Client: The target is a ferrous iron transporter FeoA-like domain-containing protein from unclassified Chloroflexota. The binder is an antibody Fv, with residues numbered sequentially along each chain.

Target: MQSLPVIPLADLKSGESATISALKAGRNINARLSTLGFTPGVMIYMTHNYGHGPIVVTVRDTRIALGRGEAQTILVTREKE

Starting design: VH: EVQLVESGGDLVKPGGSLKLSCAASGFTFDEYGMSWVRQTPDKRLEWVATILAITDSTYYPDTVKGRFTISRDNAKNTLYLQMSSLKSEDTAMYYCTRDGEGKILVPGAFEYWGQGTSVTVSS VL: NIMMTQSPSSLAVSAGEKVTMNCKSSQSVPTFFDNKNDLAWYQQKPGQSPKLLIYWASTRASGVPDRFTGSGSGTDFTLTISSVQTEDLAVYYCHQYDLNFPWTFGGGTKLEIK

Computed backbone of the complex, before any changes:
Amino acid sequence: MQSLPVIPLADLKSGESATISALKAGRNINARLSTLGFTPGVMIYMTHNYGHGPIVVTVRDTRIALGRGEAQTILVTREKE
Amino acid sequence: EVQLVESGGDLVKPGGSLKLSCAASGFTFDEYGMSWVRQTPDKRLEWVATILAITDSTYYPDTVKGRFTISRDNAKNTLYLQMSSLKSEDTAMYYCTRDGEGKILVPGAFEYWGQGTSVTVSS
Amino acid sequence: NIMMTQSPSSLAVSAGEKVTMNCKSSQSVPTFFDNKNDLAWYQQKPGQSPKLLIYWASTRASGVPDRFTGSGSGTDFTLTISSVQTEDLAVYYCHQYDLNFPWTFGGGTKLEIK
């Protein structure tokens, strides 16, 4: 398979899963997300994404709401094409 | 044991500015979304602003967008509402709320409310 | 924007009676997950701050007596008090908290006890 596309987390649809590739939200926010389990290689599930407003994701059974600006800076690799 | 105490309400003239504070205790402050909700003299409730946990993203209704700014100081466990270009329609009791009914990191219903601080905008 | 309309605006009943009040939204209130609508009910007694009673349309908040029941889905939601007590004198507000914002409240239902 061609390498899986890397996309912003904001583009993941509700019900889809992906693996975190990179965090590019800035040092302080990256550190806080990392303590919550947002690290490269970890699976992330999109619980709620309506295309506007905050998104809600699940990582290791923890749910977190993120603004769209932050969701654009978290890069993920889709589980399926 | 959760406590939210608002302060800073005052009588101000139209066009004026005011900064409200909400001192929080009894919970891990930076893990919760927080909001401001106001109750106007006719007893209607209006959502005013929300700040998310962790990333501090902010949201406002059109009625206050551009005039009000919600912010927080996690080191002081304090939520703020900076208000500017005040109008008579902003006259209300302003409540601070902790969002999320047992969910730390996702905004939700207003589980805890402070006692409120009164803002009157009158010439 | 989702507009919330409550009815009746006020009512008075005797202690022990069953009370039903309604909240209708202008659009379907979305479900977040587990098919739960982002709809809450608050009680505000005279001189007090609002208090959360019900969230996710039908889940009682901690410490809320069993006589308070939330129900409904979509656009039509109901708060029922099965046997009203004198301390239930209050205004009751519904609130939708859809993450698409804005969050909006109903106009309130005032309950008086005779």

How does it sit?

Consultant: Every structure here, and every gain, loss or tie, is a computer's estimate, not a measurement. In the model, the heavy chain covers the target's Leu36, Ile64, Ala65 and Leu66 with H:Leu52, H:Ile54, H:Leu105, H:Val106 and H:Pro107. H:Ser57 hydrogen-bonds to the target's Glu70, and the backbone of H:Ile54 to its Arg32. The light chain, through L:Phe32, L:Phe33, L:Leu99, L:Asn100 and L:Phe101, lies over the target's Thr47, His48, Tyr50, His52, Pro54 and Val56. Each mutation is compared with the parent sequence, the best design so far, and joins it only if it ranks higher.

Client: Start with serine in place of H:Leu52, in CDR-H2. What does the leucine do?

Consultant: It packs against the target's Ala65 and Leu66. With serine, predicted affinity decreases sharply, so the parent sequence stands. The model no longer places residue 52 with confidence. Serine is small and polar, and probably cannot replace leucine's greasy contact.

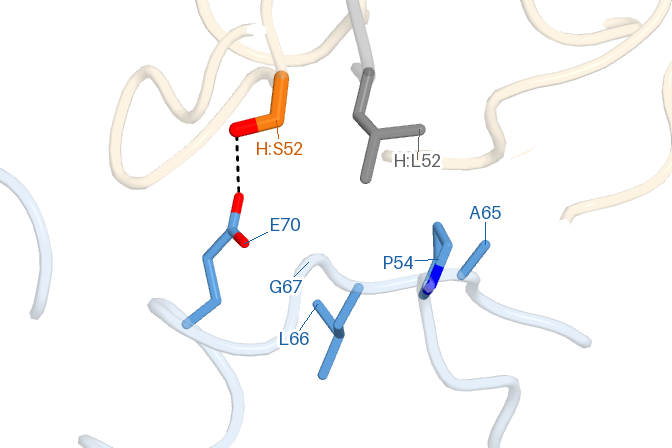
Serine (orange) in place of H:Leu52 (gray), with the target's Pro54, Ala65, Leu66, Gly67 and Glu70 in blue. In every panel, a dashed line is a polar contact in that particular model; only those that persist from model to model count as bonds in the text.

Client: On the light chain, what about asparagine in place of L:Leu99, in CDR-L3?

Consultant: The leucine rests on the target's His48 and Pro54. The mutant comes out far behind in the prediction and is dropped. Asparagine's position is unsettled in the model; a likely reason is that a polar side chain is a poor substitute for a hydrophobic one here.

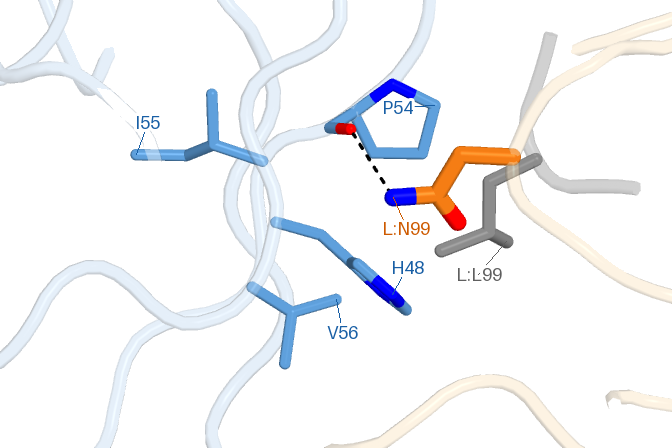
Asparagine in place of L:Leu99, near the target's His48, Pro54, Ile55 and Val56.

Client: And tyrosine in place of H:Val106, in CDR-H3?

Consultant: H:Val106 nestles against the target's Val56, Arg63 and Ile64. The modelled interface deteriorates with tyrosine, so valine stays. Tyrosine keeps Val56 and Arg63 and adds a hydrogen bond to Arg63, while L:Asp34 gains contact with the target's Thr47. Contact with Ile64 is lost, however, and the larger, more polar side chain may suit this spot less well.

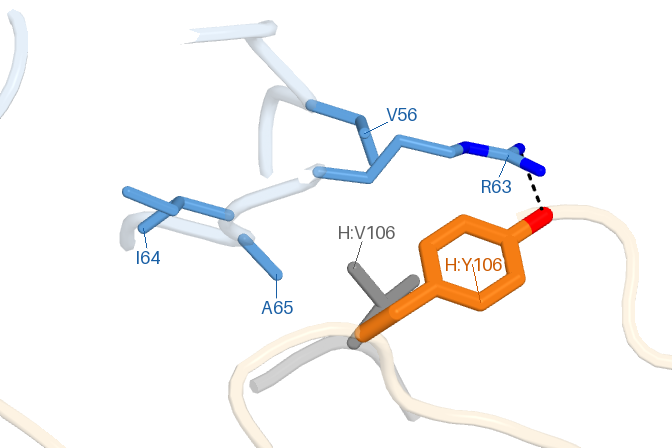
Tyrosine in place of H:Val106, with the target's Val56, Arg63, Ile64 and Ala65.

Client: Next, histidine in place of H:Lys103, also in CDR-H3.

Consultant: The lysine has no lasting contact with the target. The mutant is predicted to be level with the parent sequence, which is kept. Histidine makes no steady contact either, though L:Asn100 loses its packing on the target's Tyr50. A side chain that hardly engages the target plausibly has little to lose.

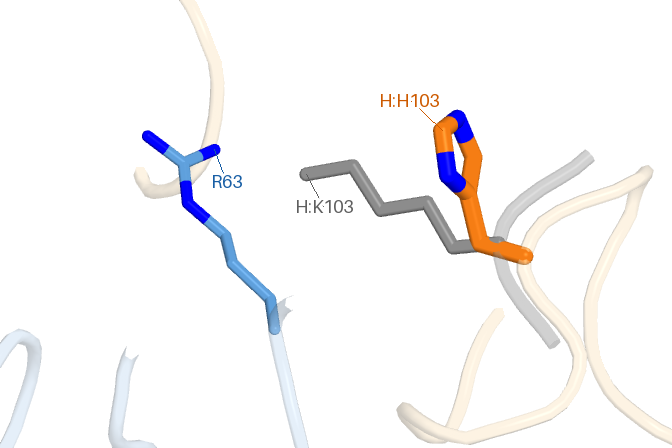
Histidine in place of H:Lys103, with the target's Arg63 the nearest residue drawn.

Client: What of tyrosine in place of H:Ile54, in CDR-H2?

Consultant: H:Ile54 packs on the target's Leu36 and Ile64, while its backbone hydrogen-bonds to Arg32. Tyrosine is expected to reduce affinity, and isoleucine remains. Yet the backbone bond survives and the ring touches Arg32, Leu36 and Ile64, so the contacts alone don't account for the drop. Tyrosine's bulk may be unwelcome.

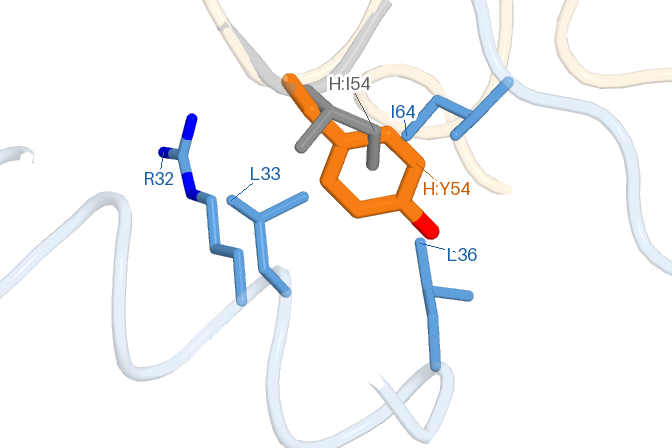
Tyrosine in place of H:Ile54, beside the target's Arg32, Leu33, Leu36 and Ile64.

Client: Now methionine in place of L:Phe101, in CDR-L3.

Consultant: The phenylalanine packs on the target's Pro54. The mutant ranks higher, and methionine enters the parent sequence. It still covers Pro54, and H:Tyr59 now reaches the target's Gly53. Against that, L:Leu99 leaves Pro54 and L:Asn100 loses its hydrogen bond to His52. The contact changes are mixed and don't explain the gain; perhaps a flexible, unbranched hydrophobic side chain fits more easily.

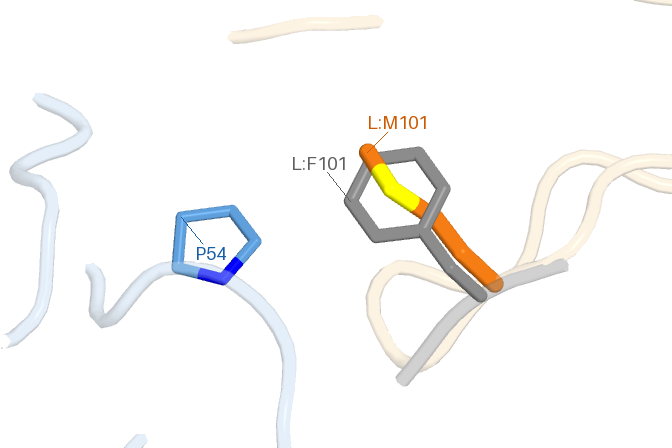
Methionine in place of L:Phe101, against the target's Pro54.

Client: With that in place, proline in place of H:Ser57, in CDR-H2?

Consultant: H:Ser57 hydrogen-bonds to the target's Glu70. The prediction puts the mutant a long way behind, and serine stays. Proline gets no confident placement. Its side chain cannot form a hydrogen bond, so losing the link to Glu70 is a likely part of the cost.

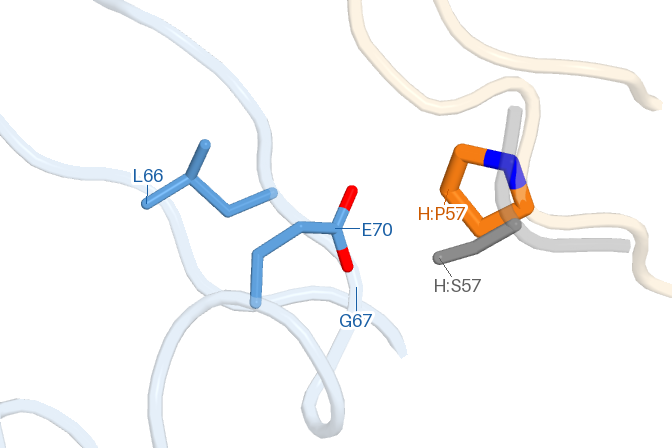
Proline in place of H:Ser57, near the target's Leu66, Gly67 and Glu70.

Client: Back to L:Leu99: would arginine do there?

Consultant: In the current parent sequence, that leucine packs on the target's His48 alone. Arginine causes a large decrease in predicted affinity and is rejected. It still lies against His48, so contact by itself isn't enough. As with asparagine, a hydrophobic side chain gives way to a polar one, this time charged, which probably hurts.

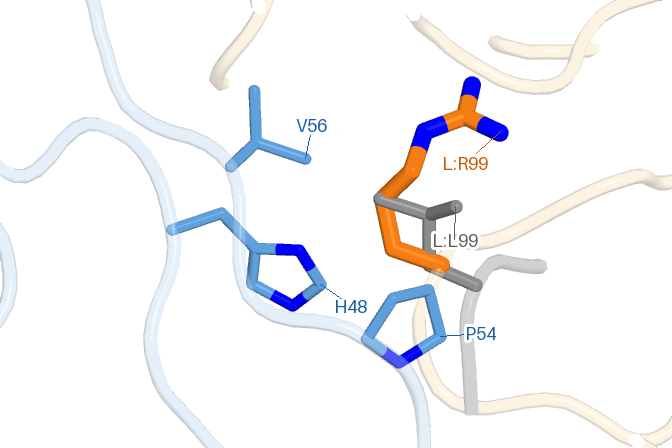
Arginine in place of L:Leu99, with the target's His48, Pro54 and Val56.

Client: How about glycine in place of H:Ile104, in CDR-H3?

Consultant: The isoleucine only grazes the target's Arg63. The modelled interface improves, and glycine is carried forward. It makes no steady contact with the target, so the gain doesn't come from a new one. Shedding a bulky hydrophobic side chain that contributes little may be what helps.

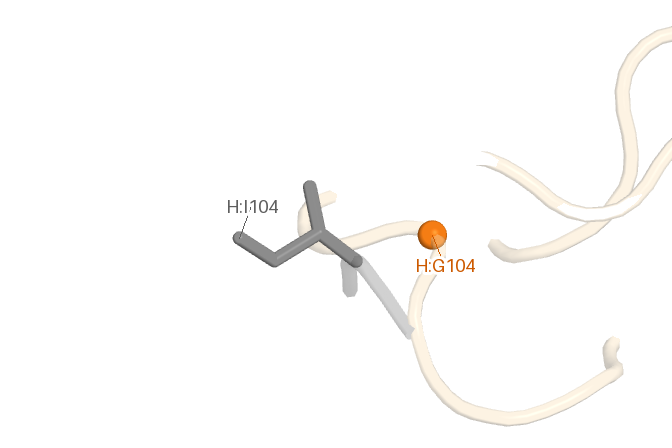
Glycine in place of H:Ile104, with no target residue close enough to be drawn.

Client: Then tryptophan in place of L:Phe33, in CDR-L1.

Consultant: L:Phe33 packs on the target's Thr47, Val56 and Arg63. Tryptophan makes no real difference to the ranking, so phenylalanine is retained. The new side chain keeps all three neighbors and adds His48. Both residues are large and aromatic, which may be why they are nearly interchangeable.

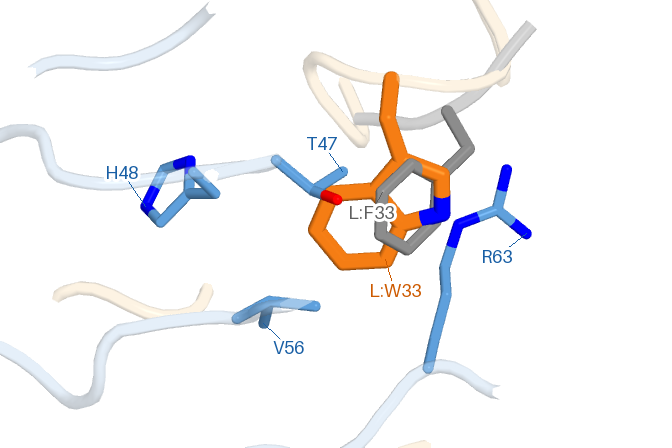
Tryptophan in place of L:Phe33, with the target's Thr47, His48, Val56 and Arg63.

Client: And glycine in place of H:Leu105, beside the glycine already accepted?

Consultant: H:Leu105 packs on the target's Ile64 and shares a backbone-to-backbone hydrogen bond with Ala65. This mutant ranks lower, and leucine is kept. Residue 105 now scarcely meets Ala65. H:Gly104 takes up a backbone bond to Ala65, but H:Leu52 and H:Pro107 both lose their packing there. Glycine has no side chain to cover Ile64, a probable reason for the loss.

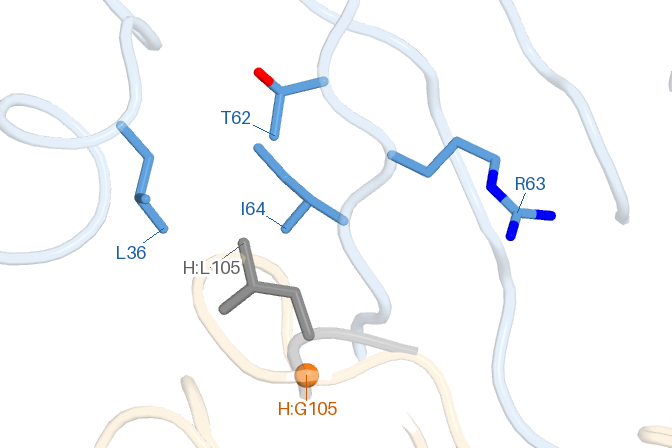
Glycine in place of H:Leu105, near the target's Leu36, Thr62, Arg63 and Ile64.

Client: What about tyrosine in place of L:Trp103, in CDR-L3?

Consultant: The tryptophan has no steady contact with the target. Even so, the mutant falls far behind in the prediction, and tryptophan stays. Tyrosine isn't confidently placed, and target contacts cannot explain the result. Tryptophan's larger ring may matter within the antibody itself.

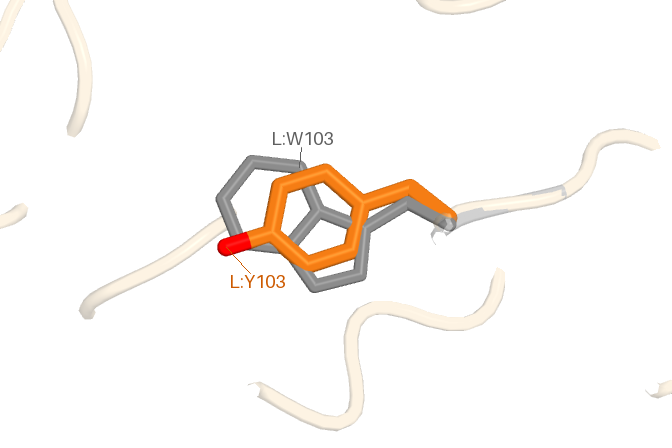
Tyrosine in place of L:Trp103, laid onto the parent's pose, with no target residue close enough to be drawn.

Client: Proline in place of H:Ala109, late in CDR-H3?

Consultant: H:Ala109 doesn't steadily touch the target. Predicted affinity is essentially unchanged, so alanine stays. Proline makes no steady contact either, consistent with a position that has little direct role.

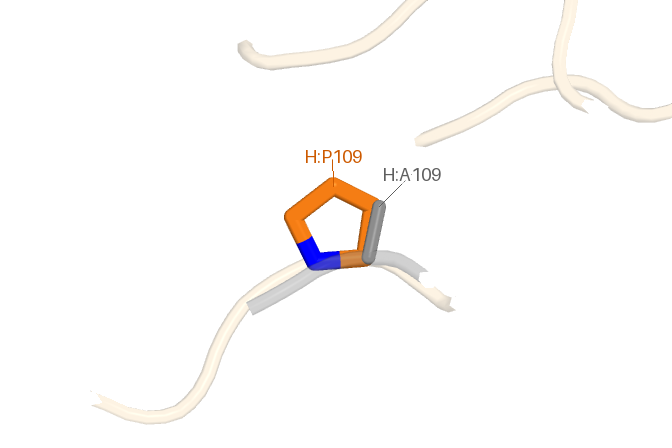
Proline in place of H:Ala109, with no target residue close enough to be drawn.

Client: Valine in place of L:Thr31, in CDR-L1?

Consultant: The threonine also lacks a steady target contact. Valine is nonetheless expected to reduce affinity severely, and it is turned down. The model can't settle its position. Valine lacks threonine's hydroxyl, but the contacts don't show why that would matter.

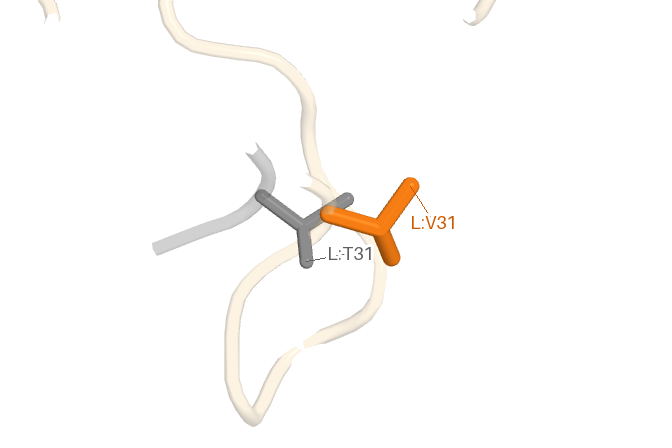
Valine in place of L:Thr31, laid onto the parent's pose, with no target residue close enough to be drawn.

Client: Returning to H:Ile54, what if valine takes its place?

Consultant: The isoleucine now packs on the target's Leu33 and Leu36, with its backbone still bonded to Arg32. The mutant ranks far lower, so isoleucine holds. Valine preserves all those contacts, and the backbone of H:Ala53 even adds a bond to Arg32. The listed contacts therefore give no explanation. Since larger tyrosine also falls behind, isoleucine's size may simply suit the site.

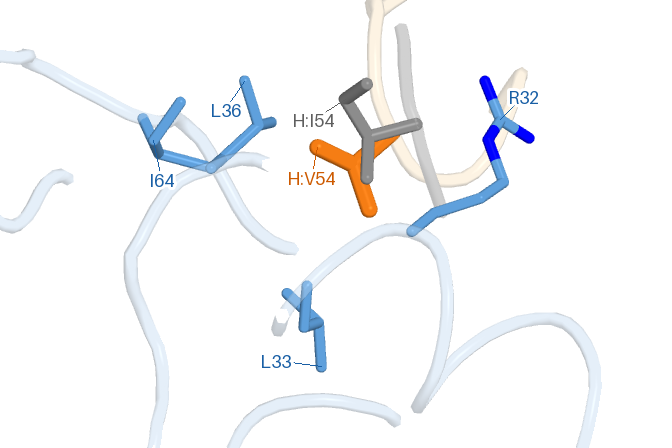
Valine in place of H:Ile54, with the target's Arg32, Leu33, Leu36 and Ile64.

Client: And aspartate in place of H:Leu105?

Consultant: That leucine still covers the target's Ile64 and pairs backbone to backbone with Ala65. Aspartate brings a steep deterioration in the modelled interface, and the parent sequence is unchanged. No confident placement emerges. A negative charge is probably ill suited to a spot beside hydrophobic Ile64.

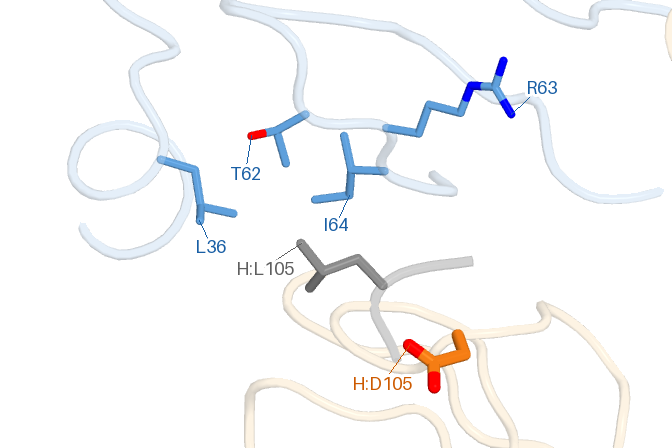
Aspartate in place of H:Leu105, laid onto the parent's pose, near the target's Leu36, Thr62, Arg63 and Ile64.

Client: So which design stands at the end?

Consultant: The one carrying both methionine in place of L:Phe101 and glycine in place of H:Ile104. It ranks far above the starting design, though confidence in its modelled interface is only moderate.

Final design: VH: EVQLVESGGDLVKPGGSLKLSCAASGFTFDEYGMSWVRQTPDKRLEWVATILAITDSTYYPDTVKGRFTISRDNAKNTLYLQMSSLKSEDTAMYYCTRDGEGKGLVPGAFEYWGQGTSVTVSS VL: NIMMTQSPSSLAVSAGEKVTMNCKSSQSVPTFFDNKNDLAWYQQKPGQSPKLLIYWASTRASGVPDRFTGSGSGTDFTLTISSVQTEDLAVYYCHQYDLNMPWTFGGGTKLEIK

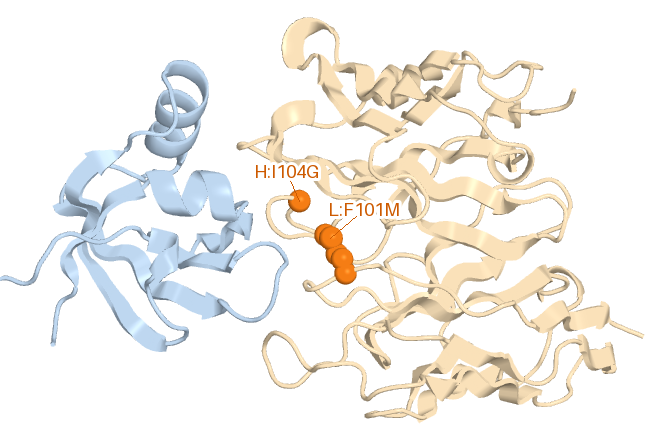
The whole final complex, with the target in pale blue, the binder in pale orange and the two changed side chains as orange spheres.

Client: What does this target want from a binder?

Consultant: The predictions favor hydrophobic side chains at H:52, H:54 and H:105, facing the target's Leu33, Leu36, Ile64, Ala65 and Leu66. Isoleucine is the best of the three residues tried at H:54; at H:105, glycine costs less than aspartate. Valine is preferred to tyrosine at H:106. H:57 should keep a serine that can hydrogen-bond to Glu70.

On the light chain, L:99 wants a hydrophobic residue by His48, not asparagine or arginine. L:33 accepts either large aromatic, and L:101 favors methionine over phenylalanine against Pro54. Avoid bulk at H:104, where glycine outranks isoleucine. Lack of target contact doesn't make a position free to change: H:103 and H:109 tolerate the mutations tried, but L:Thr31 and L:Trp103 are best left alone, for reasons the contacts don't reveal.